# Redesigning a nanobody against an MBL fold metallo-hydrolase

The target is an MBL fold metallo-hydrolase from Bacteroidaceae.

Target sequence: MKIKKFEFNMFPVNCYVLSDETKEAVIIDAGCFYEEEKQALKRYIDSNNLTVKHLLNTHLHLDHIFGNPFLLQEYGLKAEANQADEFWLEQAPAQSRMFGFQLPEAPVPLGKYICDGDIITF

Starting nanobody, numbered sequentially: EVQLVESGGGLVQPGGSLRLSCAASGRSISTYVMGWFRQAPGQEREFVALINWNGTKIDYSDSAKGRFTISRDNAKNTVYLQMNSLKPEDTGVYFCAAITSLDGFGFYWGQGTQVTVSS

The predicted pose of the binder on its target:
């Protein structure tokens, strides 16, 4: 299994891309905010011919979800996270307005809830 | 818990300059993203500048770019905003913020310092 680590945005947030010999992958915490960060993540996925099966968020704080709209647009991925954190998505638009961040729309809704101890296979 | 106290506001003519300071106490700011925000009467508080923990990443609002400079001195536990070429539109209360994701994505705010740009 390969693990690629990116360090994204100014806070910063670690993003992990887990993959194996099947070329299937999982992305954890896509905090890519700047265009060069989004393109670096995209280049890694595309140049390694990865098929991303899951986008996971360990936290749904604004800084952990910056890249989720990009990944929805590029790969059709919806984030999977603990339902207890979903309220952070509801607060993200107000936080983005306060910062003046150039987020073009509301955060992408979760595609699936996950619980502590769930096993993610790919 | 961090406490923040802003200073350096005042009345200035258009084209003038001010330097704001934000003195922190209670905790070191060396692990925080620091920022300046402002609020005019009847408006939402808006972003002016952000600086990461070691000063290697800095963001400005479109209205601040080229005129304002954020800096930090972690040894003095202080953040600064140098404001040049001030315009009447820059009038408002300026707030320092310490921003963390450790306890949820949250803000510690100062009480603000008034900046008035008027001829």

Every structure and binding outcome here is a computer prediction, with nothing measured in the lab.

## Step 1: Leu50Arg

What happens when Leu50, in the nanobody's CDR2 loop, becomes arginine?

Result: Computed binding goes up sharply, making this the running best. Leucine lies against the target's Met10, Phe99 and Phe101. Arginine keeps the Phe101 contact and hydrogen-bonds to the backbone of Phe99. Its long stem and polar tip probably suit a spot where greasy side chains adjoin exposed backbone.

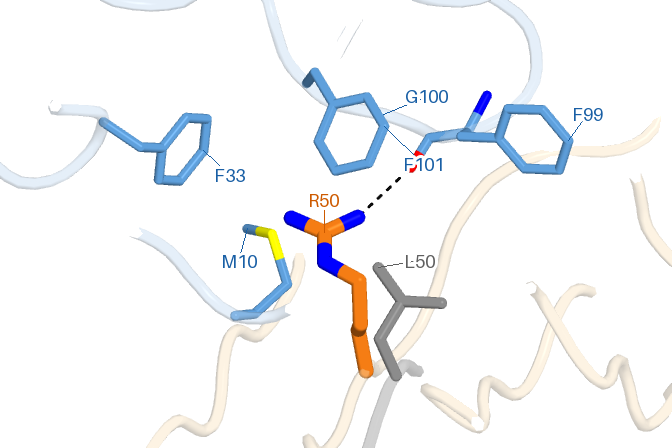
Leu50Arg near the target's Met10, Phe99 and Phe101, with the old side chain gray, the new one orange and target residues blue. These views use one predicted model apiece and draw its polar contacts as dashes; some don't hold up in repeat predictions, and the text doesn't count them.

## Step 2: Arg50Leu and Ser101Gly

What if leucine returns to position 50 while Ser101, in CDR3, becomes glycine?

Result: Computed binding goes down steeply, and neither change is kept. The pair removes the side chains that hydrogen-bond to the target's Phe99 backbone and Asp63, respectively. No reliable bound structure emerges, so the two losses cannot be weighed separately.

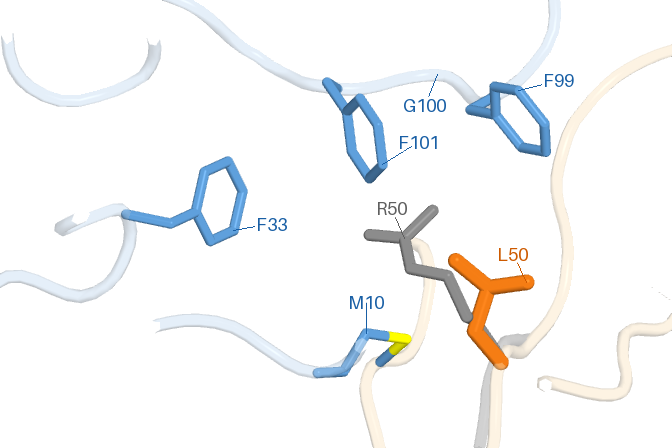
Arg50Leu beside the target's Met10, Phe99, Gly100 and Phe101.

## Step 3: Asp59Met, Gly104Asn and Phe107Asn

How does the nanobody fare with a methionine in CDR2 and two asparagines in CDR3?

Result: Computed binding goes far down, so the running best stands. Before the changes, Asp59 hydrogen-bonds to the target's Tyr34, Gly104 grazes its His61 and Trp88, and Phe107 rests on its Phe99. Losing a hydrogen bond and an aromatic contact could both hurt, but the variant's placement is too uncertain to tell.

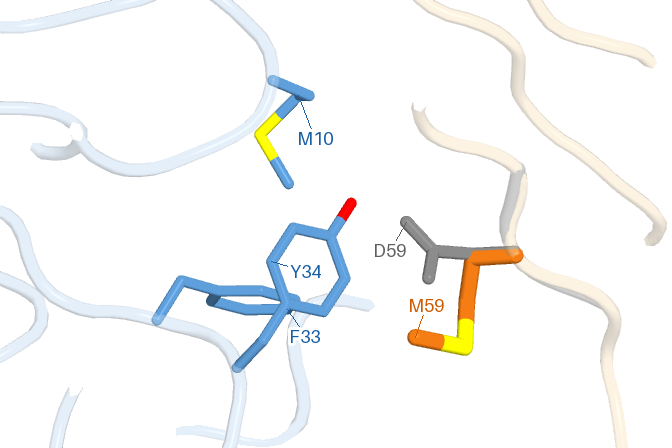
Asp59Met laid onto the earlier design's pose, near the target's Met10, Phe33 and Tyr34.

## Step 4: Ile99Tyr and Ser101Asp

What do an aromatic ring at position 99 and an acid at 101 do for CDR3?

Result: Computed binding goes up, and both changes carry forward. Where Ile99 touches only the target's Phe11, tyrosine also reaches its Phe99 and Phe101 and hydrogen-bonds to the Phe99 backbone. The nanobody's Arg50 gains a bond to the backbone of target Gly100.

Aspartate gives up serine's hydrogen bond to target Asp63 and puts like charges close together. Tyrosine therefore seems the likelier contributor, though neither change is tested alone.

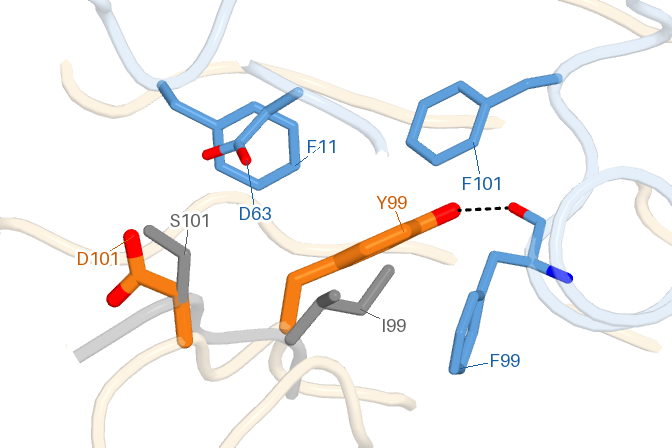
Ile99Tyr and Ser101Asp among the target's Phe11, Asp63, Phe99 and Phe101.

## Step 5: Tyr99Gly

What follows when the nanobody's position 99 has no side chain?

Result: Computed binding goes down heavily, and tyrosine stays. The complex can no longer be modelled with confidence. Glycine offers nothing to the target's Phe11, Phe99 and Phe101 and may loosen CDR3, which suggests that this position needs hydrophobic bulk.

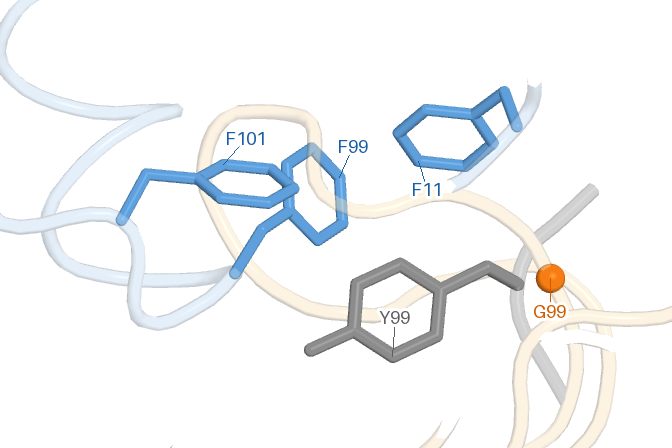
Tyr99Gly laid onto the earlier design's pose, beside the target's Phe11, Phe99 and Phe101.

## Step 6: Lys57Phe and Gly106Val

How do two more hydrophobic residues, one in CDR2 and one in CDR3, affect the design?

Result: They send computed binding far down and are dropped. Lys57 lies along the target's Met10 and Tyr34 and forms a salt bridge with its Glu37, whereas phenylalanine retains only Tyr34. Gly106 brushes target Phe99, but valine finds no lasting partner. The lost salt bridge is a plausible cause, although valine may also strain the loop.

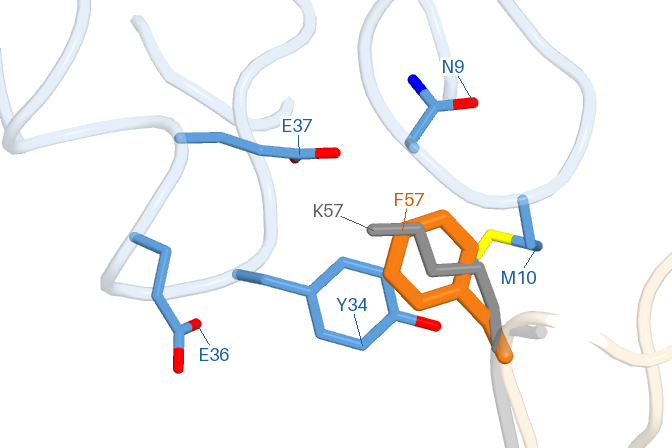
Lys57Phe near the target's Met10, Tyr34 and Glu37.

## Step 7: Phe105Trp

Does a larger ring at CDR3 position 105 make a difference?

Result: Computed binding holds about level, so the running best keeps phenylalanine. Both rings contact the target's Phe11, Leu62, Asp63, Phe99 and Phe101. Tryptophan also reaches His61, so there appears to be room for it, but the added contact brings no clear benefit.

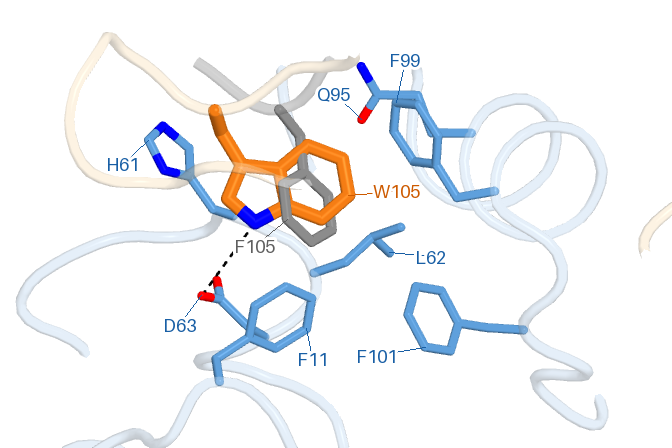
Phe105Trp among target residues including Phe11, His61, Leu62 and Asp63.

## Step 8: Lys57Leu and Phe105Tyr

What about leucine at position 57 together with tyrosine at 105?

Result: Computed binding goes down, and the pair is set aside. Leucine preserves contact with the target's Met10 and Tyr34 but cannot form the salt bridge to Glu37. Tyr105 has no stable contact in place of phenylalanine's.

The nanobody shifts, bringing its Leu102 against the target's Phe11, Leu62 and Asp63, while its Tyr99 loses the hydrogen bond to the target backbone. Either change could drive this rearrangement.

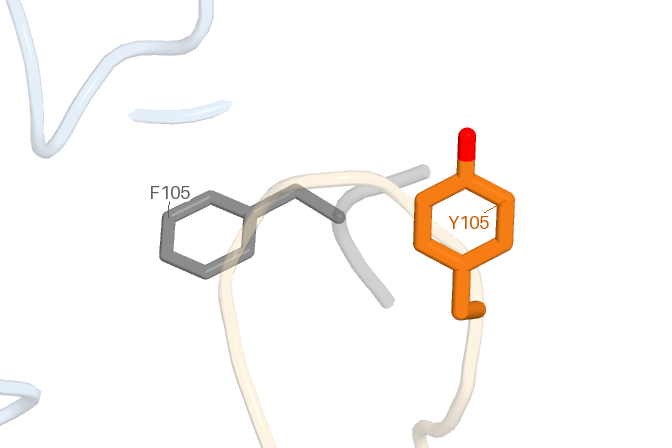
Phe105Tyr with the old binder laid onto the new pose and no target residue near enough to draw.

## Step 9: Tyr99Leu, Gly106Asn and Phe107Tyr

How does CDR3 respond to leucine at 99, asparagine at 106 and tyrosine at 107?

Result: Computed binding goes up, and all three join the running best. Leucine lacks tyrosine's hydrogen bond but still touches the target's Phe11, Phe99 and Phe101, suggesting that covering these rings matters more. Tyr107 keeps the contacts with target Met98 and Phe99, and Asn106 has no consistent partner.

Elsewhere, the nanobody's Trp109 settles against Met98 and Phe99, and its Phe105 gains target Trp88 while leaving Leu62 and Asp63. Arg50 loses its bond to target Gly100. The gain may come from this overall repacking, and no single change can claim it.

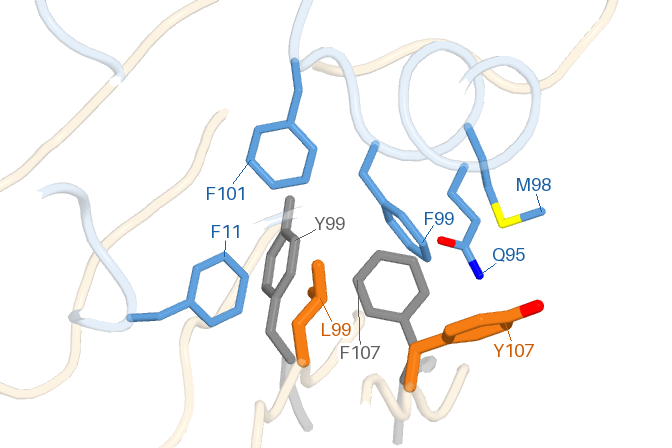
Tyr99Leu and Phe107Tyr beside the target's Phe11, Met98, Phe99 and Phe101.

## Step 10: Tyr107Trp

What if the new Tyr107 grows into tryptophan?

Result: Computed binding is essentially unchanged, and tyrosine remains. Tryptophan holds on to the target's Phe99 but loses Met98. Meanwhile, the nanobody's Asp101 gains a hydrogen bond to target His61, and its Phe105 regains target Leu62. These gains and losses may simply cancel.

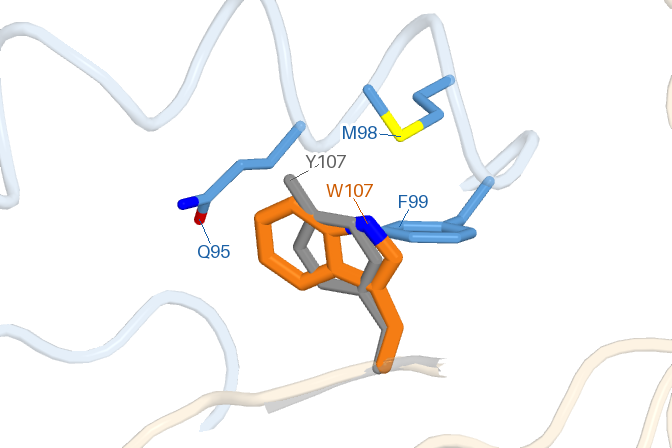
Tyr107Trp next to the target's Gln95, Met98 and Phe99.

## Step 11: Arg50Leu and Leu99Ile

What happens when nanobody positions 50 and 99 revert to their starting residues?

Result: Computed binding goes down by a wide margin, leaving the running best in place. Leu50 still touches the target's Phe101, but its side chain cannot bond to the backbone of Phe99. Ile99 keeps target Phe11 and Phe99 while losing Phe101. Both losses fit the earlier steps, though their shares are unknown.

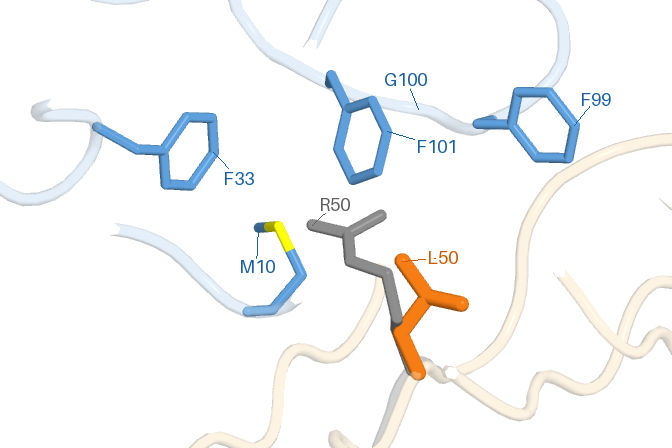
Arg50Leu with the target's Met10, Phe99, Gly100 and Phe101.

## Step 12: Phe105Trp and Tyr107Trp

What do tryptophans at 105 and 107 do together?

Result: Computed binding goes up, giving a new running best. Trp105 keeps the target's Phe11, His61 and Trp88, trades Phe99 for Leu62 and Asp63, and hydrogen-bonds to Gln95, which phenylalanine's ring cannot do. Trp107 exchanges target Met98 for Gln95 while staying on Phe99.

The nanobody's Arg50 also gains contact with target Met10 and a bond to the Gly100 backbone, and its Asp101 bonds to target His61. Each tryptophan is neutral alone, so they may cooperate, although Trp105's solo test uses an earlier CDR3.

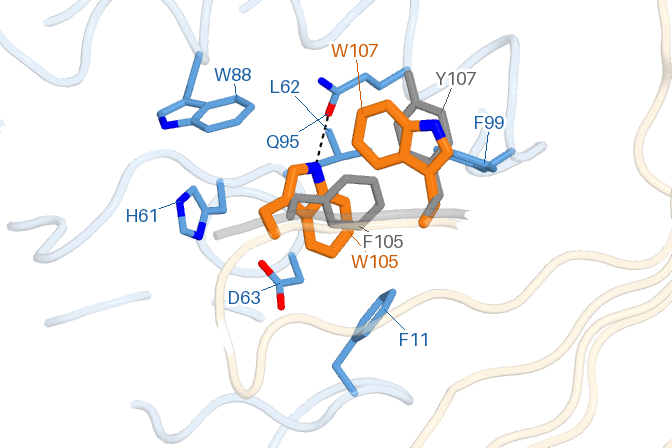
Phe105Trp and Tyr107Trp among target residues including His61, Trp88, Gln95 and Phe99.

## Step 13: Arg50Gly, Lys57Met and Asp101Pro

How does the design handle three charged residues becoming neutral?

Result: Computed binding goes down drastically, and none of the changes survives. They remove Arg50's bonds to the target backbone, Lys57's salt bridge to target Glu37, and Asp101's hydrogen bonds to target His61 and His64. Any relief from repulsion near the target's Asp63 seems insufficient, though there is no dependable structure to inspect.

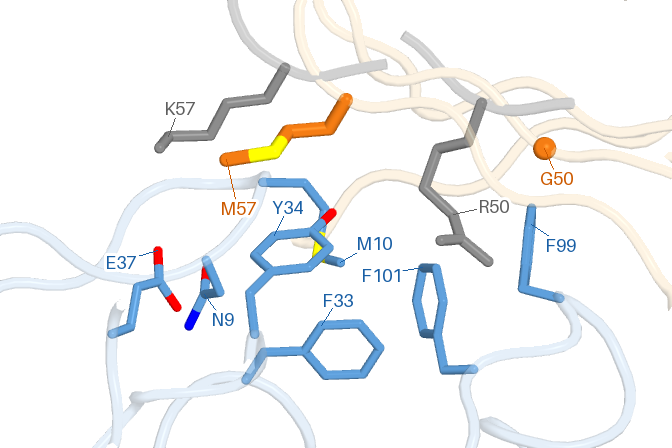
Lys57Met and Arg50Gly near the target's Met10, Tyr34, Glu37 and Phe99.

## Step 14: Val33Ile

Does one extra carbon at CDR1 position 33 matter?

Result: Computed binding goes down, so valine is retained. Both residues touch the target's Met10 and Phe11, so the local contacts do not explain it. Elsewhere, Arg50 loses target Met10 and its bond to Gly100, and Trp107 loses target Gln95. The extra bulk may nudge the nanobody out of its close fit.

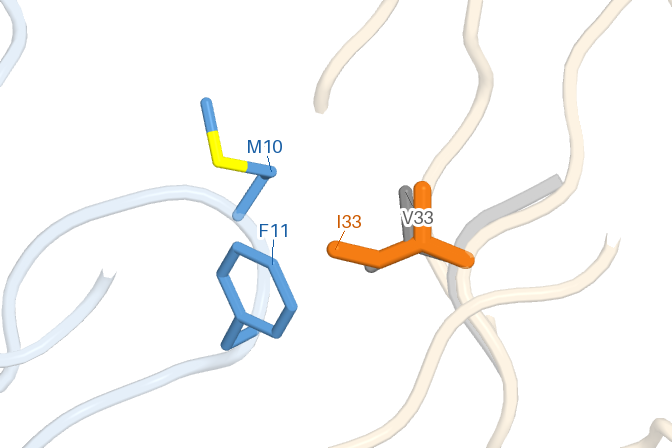
Val33Ile beside the target's Met10 and Phe11.

## Step 15: Arg50Tyr and Asp101Glu

What comes of tyrosine at position 50 and a longer acid at 101?

Result: Computed binding goes down sharply, and both changes are discarded. The prediction yields no trustworthy arrangement of the two proteins. Tyrosine probably cannot reproduce arginine's bonds to the backbone of target Phe99 and Gly100, and glutamate may overshoot the target's His61 and His64 while still repelling Asp63.

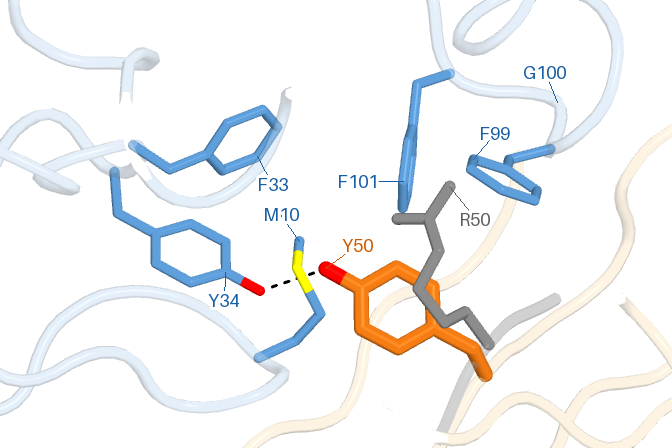
Arg50Tyr near the target's Met10, Phe99, Gly100 and Phe101.

## The final design

The best design comes from step 12. It differs from the start by Leu50Arg, Ile99Leu, Ser101Asp, Phe105Trp, Gly106Asn and Phe107Trp. Its computed binding is far above the starting nanobody's, and its interface is predicted with confidence.

Final sequence: EVQLVESGGGLVQPGGSLRLSCAASGRSISTYVMGWFRQAPGQEREFVARINWNGTKIDYSDSAKGRFTISRDNAKNTVYLQMNSLKPEDTGVYFCAALTDLDGWNWYWGQGTQVTVSS

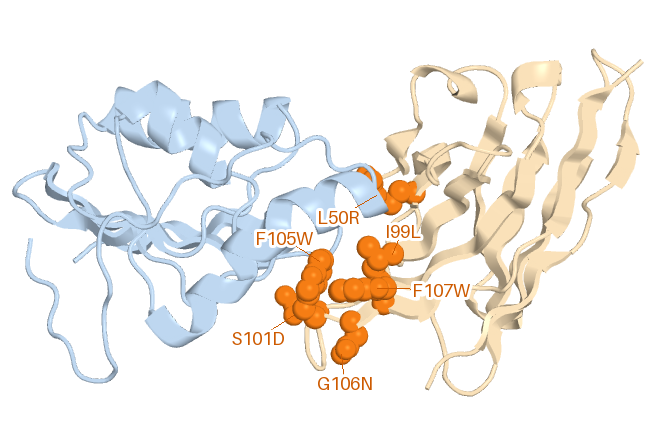
The whole final complex, with the target pale blue, the nanobody pale orange and side chains that differ from the start as orange spheres.

## What this target wants from a binder

The predictions favor hydrophobic cover for the target's Met10, Phe11, Phe99 and Phe101. On the nanobody, that means a compact valine at 33 and a residue at 99 that reaches all three rings, as leucine and tyrosine do. Paired tryptophans at 105 and 107 extend the interface across the target's His61, Trp88 and Gln95, while the framework's Phe37 and Trp109 help enclose target Phe99.

Around this core, they favor well-placed polar groups. The nanobody's Arg50, bonding to the target backbone, has the clearest support because its gain appears in isolation. Lys57 pairs with target Glu37, Asp59 with Tyr34, and Asp101 with His61 and His64, though these three positions are only tested alongside other changes.

The predictions argue against glycine at 99 and isoleucine at 33, and computed binding goes down in every variant that replaces Arg50 or Lys57. Even beside so greasy a patch, they favor keeping those charged side chains over hydrophobic substitutes.